The starting design was a 94-residue helical minibinder set against the stress-response A/B barrel domain of DABB1, from Arabidopsis thaliana.

Target sequence: VEHVVLFKLNDDDVDSGKINSMVNGINELVNLDQVLHLYCGSIHRLITTTASDFTHVLHSRYRSKEDLNAYAIHPDHVRVVKESESIREDIMAVDW

Starting binder sequence: GLSEKDFKKMMNAKSPEEFISLMSSAANKLIKEFEKDKNAAEEAHDGFLILAIAMLKQYRKMKKVSPKEAEKMLDGAKEILSSFLEKKYKLLAQ

A model of the two together, with the target as the first chain:
Amino acid sequence: VEHVVLFKLNDDDVDSGKINSMVNGINELVNLDQVLHLYCGSIHRLITTTASDFTHVLHSRYRSKEDLNAYAIHPDHVRVVKESESIREDIMAVDW
Amino acid sequence: GLSEKDFKKMMNAKSPEEFISLMSSAANKLIKEFEKDKNAAEEAHDGFLILAIAMLKQYRKMKKVSPKEAEKMLDGAKEILSSFLEKKYKLLAQ
């Protein structure tokens, strides 16, 4: 099961420290038993202007929908979501 | 890749038919650019993700009015995202 989340982050947050903390906290979730693969990073690669207001992407992979659900309620995931809540303006999540 | 101008044209499409035409054109362009050389492929890679964002935004607009067509748009976005992920790992392997 592939899990992709696209993040629109708060325009008022000029301190990239909170964004970096979110990205680092999310990437540490790769160590959870349910997670086969996980990566979070910015959409910008080479020095290009983003065409959209969504700037960051998470991709993760799970053996099953049940493992994705177990990841979603895992205390470490819940904590990262809570700690980054203030900078998340919108998300689009897709699973397949 | 997918330029800010191209993205704005898709978001400002006057009809679903116009969106699909612009989307199809962008997808074909990105595929061709990815196949040219490493520099073109790296520049096109983020374009696939930006295209998927446009398609997911279109899905949100369509969901309330045309649920069946919205699901086709969502399926298309999943295909673009799958292509994005596959291409990402090809680039990292080089």

Binder helix 3 lay across the target's strands, with L49, I53 and L56 on a hydrophobic patch that included target L6, V57, M92 and V94. Binder K57 and R60 formed salt bridges with target D53 and D90. Helix 4 covered target W96, while helix 1 reached a loop. All structures and binding effects here, however plausible, were computed rather than measured.

## Variant 1: H45->D + L56->V

Relative to the start, H45->D + L56->V was predicted to bind far worse. Binder H45 had hydrogen-bonded to target R45, and L56 had rested on target M92 and V94. The variant could not be placed reliably. A shorter valine may have left a gap, but neither edit could be blamed alone.

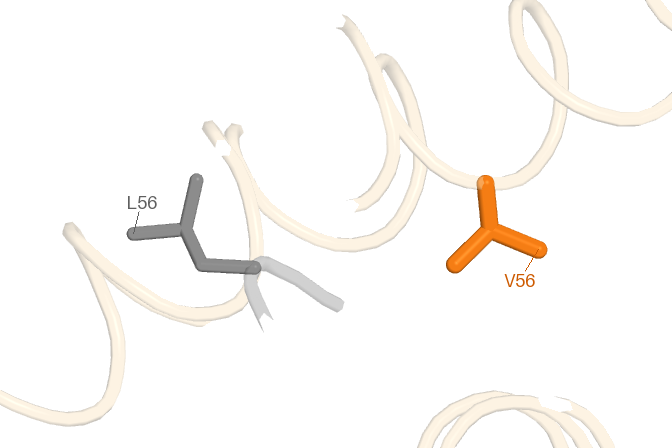
L56->V, with the old binder overlaid on the new pose, the old side chain gray and the new orange; target residues, blue elsewhere, are too distant to appear. These views use one predicted model apiece and draw its polar contacts as dashes; some don't hold up in repeat predictions, and the text doesn't count them.

## Variant 2: S21->N + D46->E

With S21->N + D46->E installed, the binder was modelled as slightly superior, and both edits were carried forward. Position 21 made no lasting contact. The longer glutamate kept the hydrogen bond to the backbone of target R45 and lay against H44 instead of I43, while binder E43 gained a salt bridge to R45.

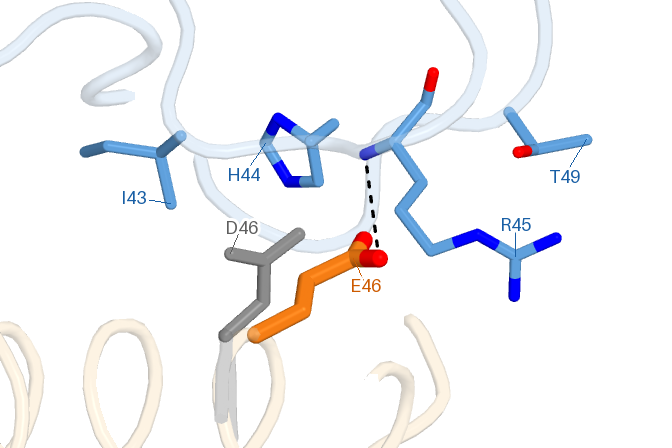
D46->E beside target I43, H44, R45 and T49.

## Variant 3: H45->Y + E79->K

Predicted affinity after H45->Y + E79->K was essentially unchanged, and neither edit was kept. Binder H45 no longer held the target steadily in the best design so far, nor did E79, and their replacements were equally uninvolved.

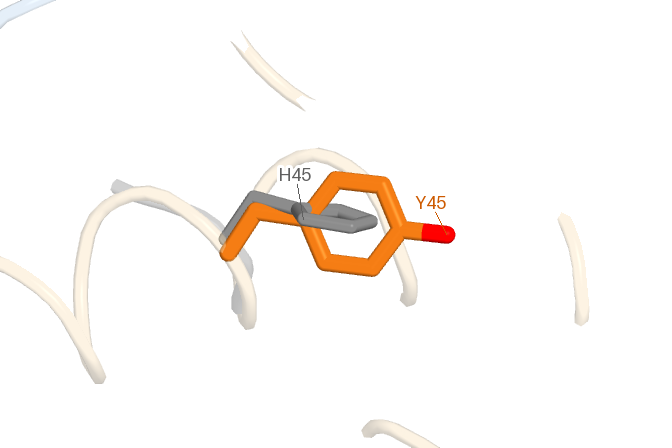
H45->Y, with no target residue near enough to show.

## Variant 4: H45->Y + E46->D

Given H45->Y + E46->D, the variant was expected to fall short of the best design so far. Aspartate touched target I43 and H44, hydrogen-bonding to H44 instead of the R45 backbone, and binder E43 lost its salt bridge. Since Y45 again made no steady contact and had just been tolerated, the shorter acid was the likelier cause.

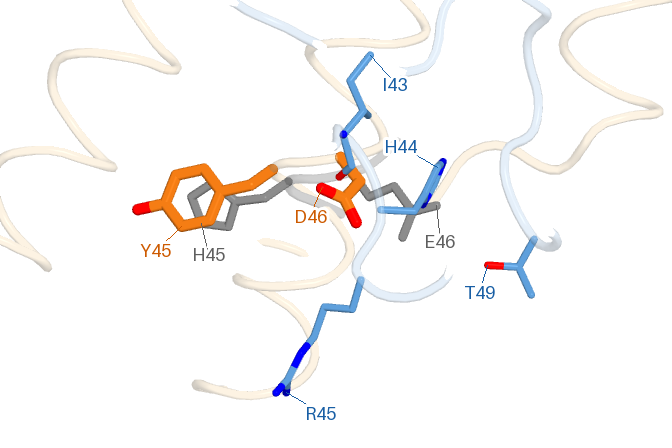
E46->D and H45->Y with target I43, H44, R45 and T49.

## Variant 5: E17->K + H45->Y

The computed verdict on E17->K + H45->Y was that binding stayed about the same, and the pair was set aside. Neither position engaged the target before or after, which probably explained why even a charge reversal on helix 2 mattered little.

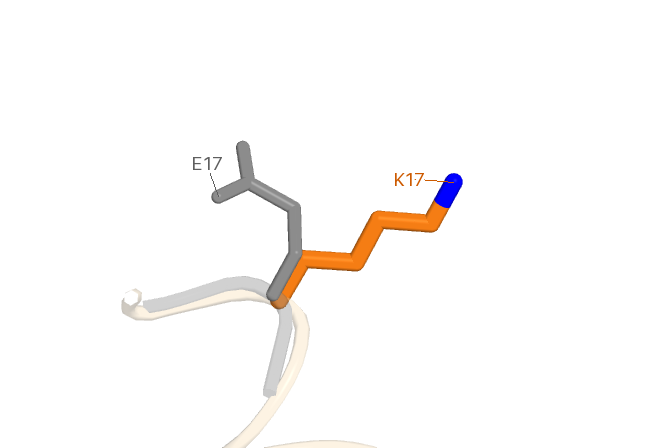
E17->K, with no target residue in drawing range.

## Variant 6: E17->K + Y89->R

With E17->K + Y89->R, modelled binding came out about equal to that of the best design so far, which stood. Binder Y89 had leaned on target H37, Y39 and H59. Arginine retained the H37 contact and added a hydrogen bond there, but brought positive charge near target R61, so gains and costs may have cancelled.

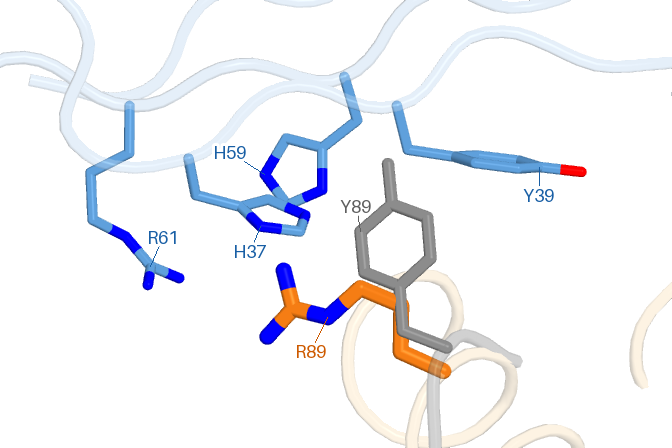
Y89->R among target H37, Y39, H59 and R61.

## Variant 7: F7->R + R60->K

Against the best design so far, F7->R + R60->K was predicted to bind worse. The pose shifted, and binder position 7 exchanged contact with target S52 for a salt bridge to D53. Lysine at 60 still met target D90 and M92 but lacked arginine's hydrogen bond to the I91 backbone. Either edit could have been responsible.

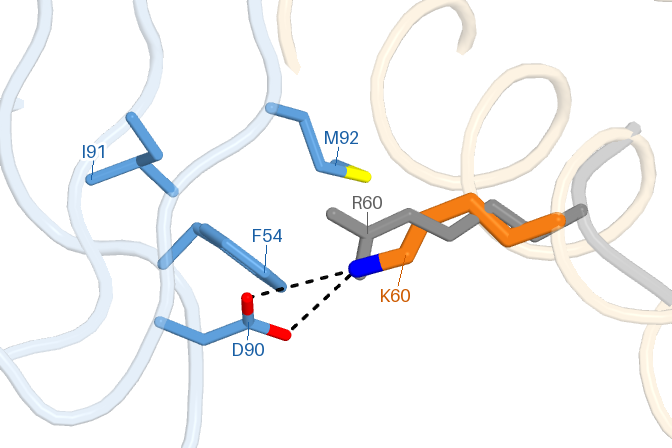
R60->K with target F54, D90, I91 and M92.

## Variant 8: N21->S

With N21->S installed, the binder was computed to be about equivalent, and N21 stayed. Neither side chain held the target. This lone reversion suggested that the slight gain in variant 2 had come from E46.

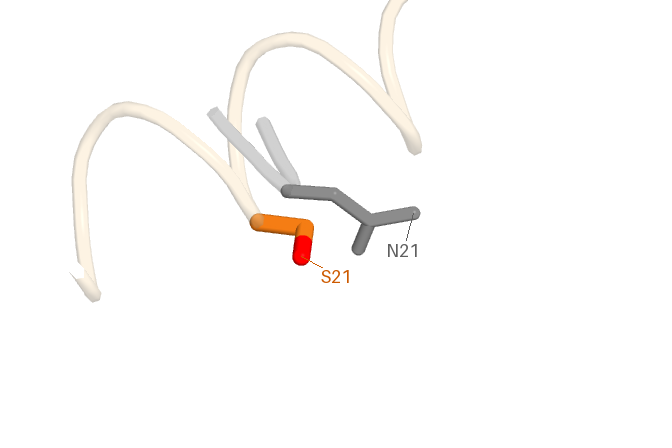
N21->S, with no target residue close enough to draw.

## Variant 9: S82->Y

Predicted affinity after S82->Y improved slightly, making this the best design so far. Like serine, tyrosine lay against target W96, perhaps offering it a broader surface. The binder also moved: its E4 gained a hydrogen bond to target T48, and its F7 left target S52 for I47. The benefit therefore need not have been local.

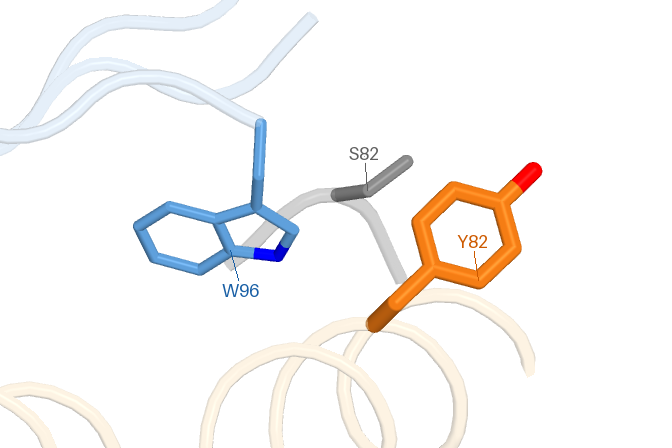
S82->Y beside target W96, with the old binder overlaid on the new pose.

## Variant 10: H45->Y + E46->D

Given H45->Y + E46->D on this new background, the variant was expected to bind less well. Binder H45 had by now settled against target Y39 and hydrogen-bonded to H59, and tyrosine did neither. Position 46 traded contact with target L46 for a hydrogen bond to the R45 backbone. As the pose shifted, helix 1 lost its contacts with target I47 and T48.

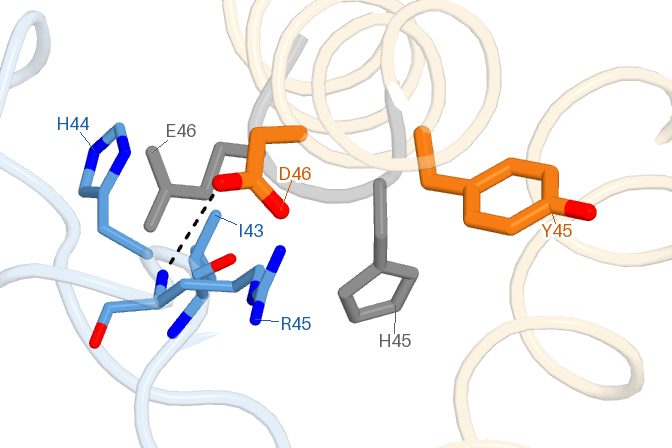
E46->D and H45->Y with target I43, H44 and R45, the old binder superimposed on the new pose.

## Variant 11: E46->D + Y82->S

For E46->D + Y82->S, the prediction was poorer binding. Aspartate formed a salt bridge with target R45, and serine hydrogen-bonded to target W96. Yet the binder moved and again gave up its helix 1 contacts with target I47 and T48, which may have outweighed the new polar pairings.

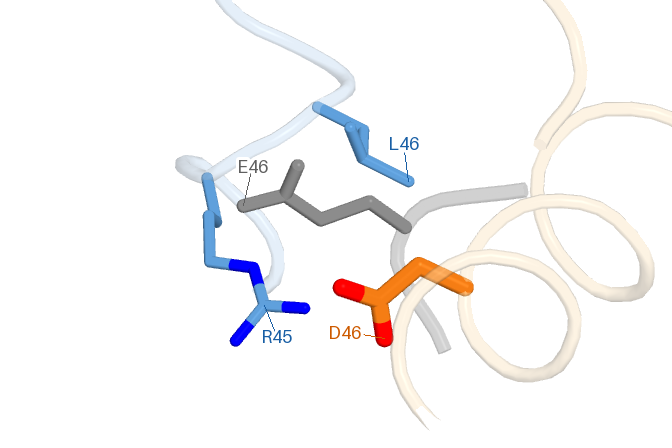
E46->D near target R45 and L46, the old binder superimposed on the new pose.

## Variant 12: R60->L

With R60->L, computed binding came out far weaker than for the best design so far. Leucine touched target F54 and M92 but could supply neither the salt bridge to D90 nor the hydrogen bond to the I91 backbone. Hydrophobic contact was apparently no substitute for these polar interactions.

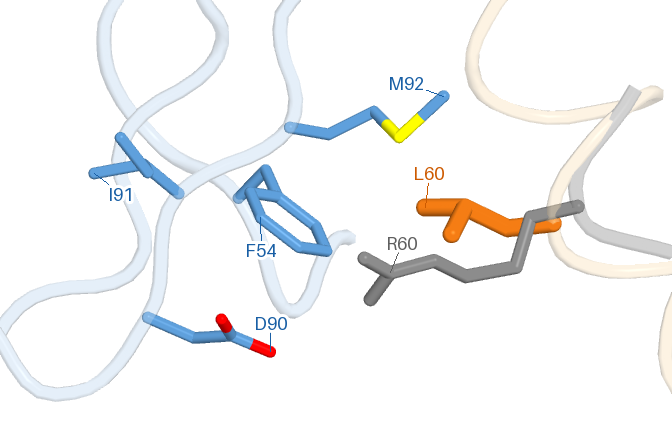
R60->L among target F54, D90, I91 and M92.

## Variant 13: F48->N + R60->Y

Relative to the best design so far, F48->N + R60->Y was predicted to bind far worse. No dependable pose emerged. Binder F48 had met target H59 and W96, so the pair removed both an aromatic contact and the charge facing target D90; their separate costs remained unknown.

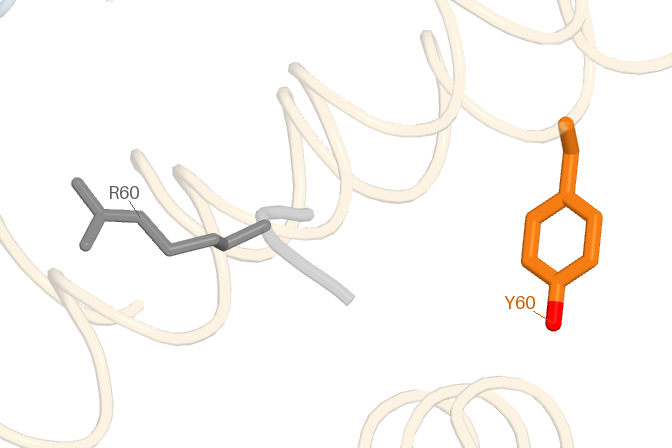
R60->Y, with the old binder overlaid on the new pose and no target residue near enough to show.

## Variant 14: F7->E

With F7->E installed, the binder was modelled as greatly inferior. Phenylalanine had rested on target I47 and T50, whereas glutamate paired with R45. Binder E4 also lost target T48, and binder E46 lost target L46. The new salt bridge seemingly came at the expense of a better fit along the loop.

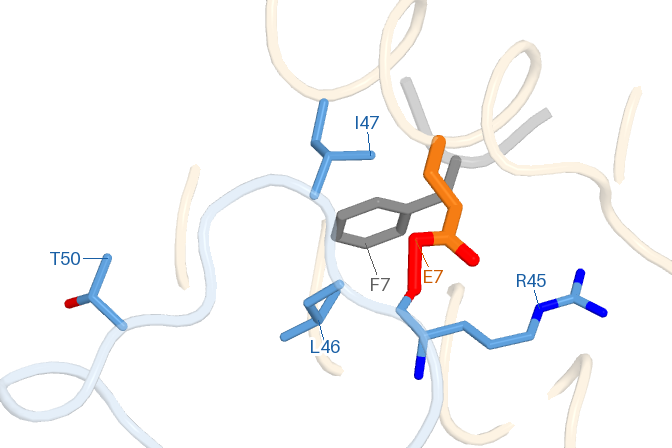
F7->E with target R45, L46, I47 and T50.

## Variant 15: L56->W + K78->W

Predicted affinity after L56->W + K78->W fell sharply. Binder L56 had nestled among target V4, L6, M92 and V94, while K78 had lain against target W96. The variant's placement was uncertain. Tryptophan may have overfilled the space at 56, although that edit was not tested alone.

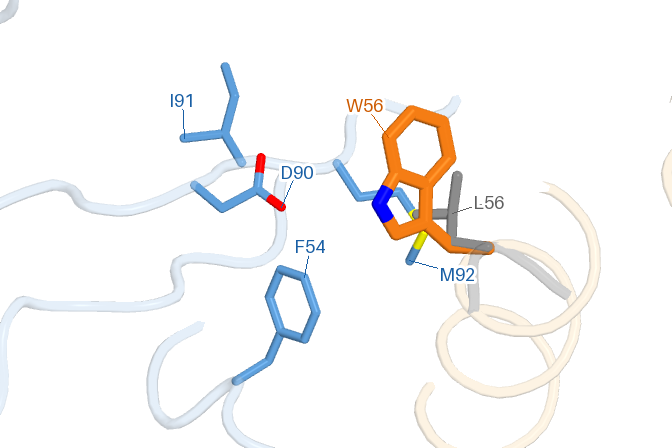
L56->W with target F54, D90, I91 and M92, the old binder overlaid on the new pose.

## Variant 16: E46->W + R60->G

Given E46->W + R60->G, the variant was expected to trail the best design so far. Tryptophan maintained contact with target L46, but glycine only grazed M92 and lost the bonds to D90 and I91. This fitted a role for arginine, though the contacts did not explain why the penalty was milder than with leucine.

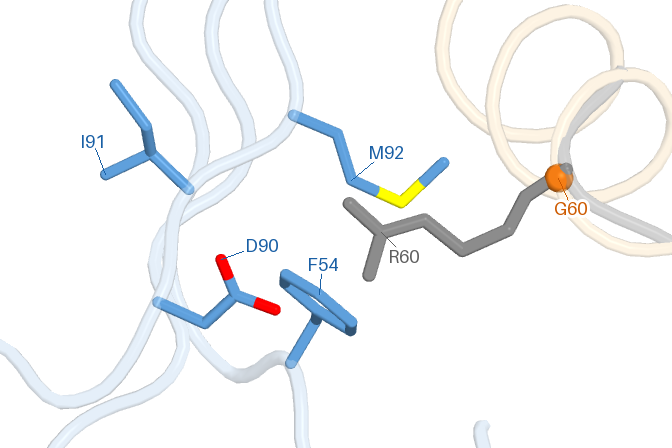
R60->G facing target F54, D90, I91 and M92.

## Variant 17: Y82->S + K88->Y

The computed verdict on Y82->S + K88->Y was improved binding, and both edits were kept. Serine hydrogen-bonded to target W96 in place of tyrosine's packing, and binder L85 gained contact with target H59. Because the sequence differed from variant 2 only at 88, Y88 was the likely contributor. Neither residue at 88 held the target steadily, however, so direct contacts left the gain unexplained.

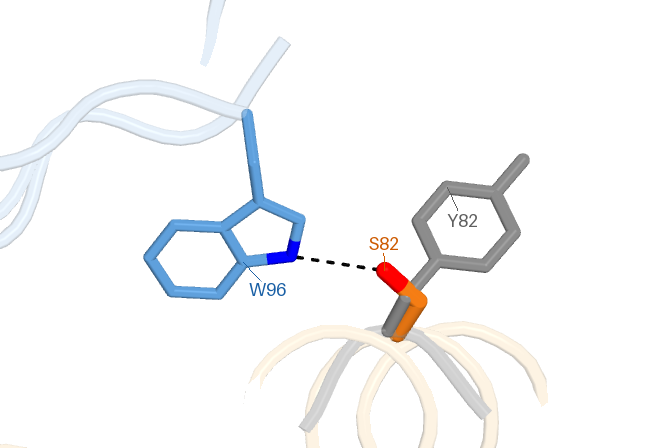
Y82->S beside target W96.

## What the target wants

Variant 17 was the best overall, predicted to bind far better than the start and with a confidently modelled interface. Its net edits were S21->N + D46->E + K88->Y.

Final binder sequence: GLSEKDFKKMMNAKSPEEFINLMSSAANKLIKEFEKDKNAAEEAHEGFLILAIAMLKQYRKMKKVSPKEAEKMLDGAKEILSSFLEKYYKLLAQ

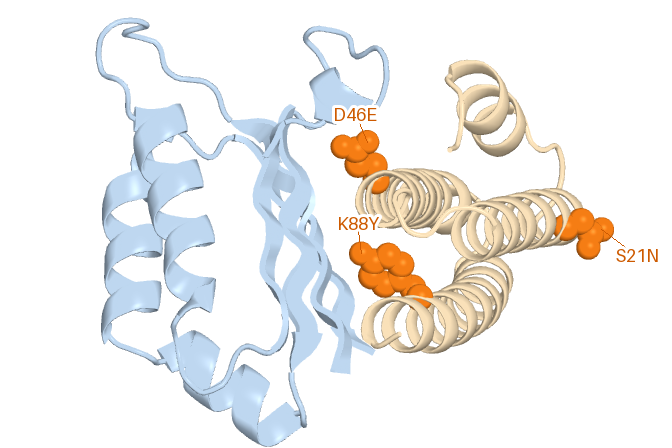
The final complex, with the target pale blue, the binder pale orange and side chains that differ from the start as orange spheres.

The predictions favored a hydrophobic face on binder helix 3, where F48, L49, I53 and L56 covered the target's strands. Positive charges bordered it, with K57 opposite target D53 and, on the clearest evidence, arginine at 60 opposite target D90. Along the target's loop, they favored a nonpolar F7 against I47 and a hydrogen-bonding E4 at T48. Glutamate was preferred to aspartate at binder position 46, and histidine at 45 supplied a hydrogen bond to target H59. On helix 4, K78, L81 and either serine or tyrosine at 82 met target W96, with tyrosine apparently preferred at 88.

The predictions argued against replacing R60 or putting a charge at 7 and, less certainly because the edits were paired, against resizing L56 or making position 48 small and polar. They gave little support to adding a salt bridge at the cost of the surrounding fit.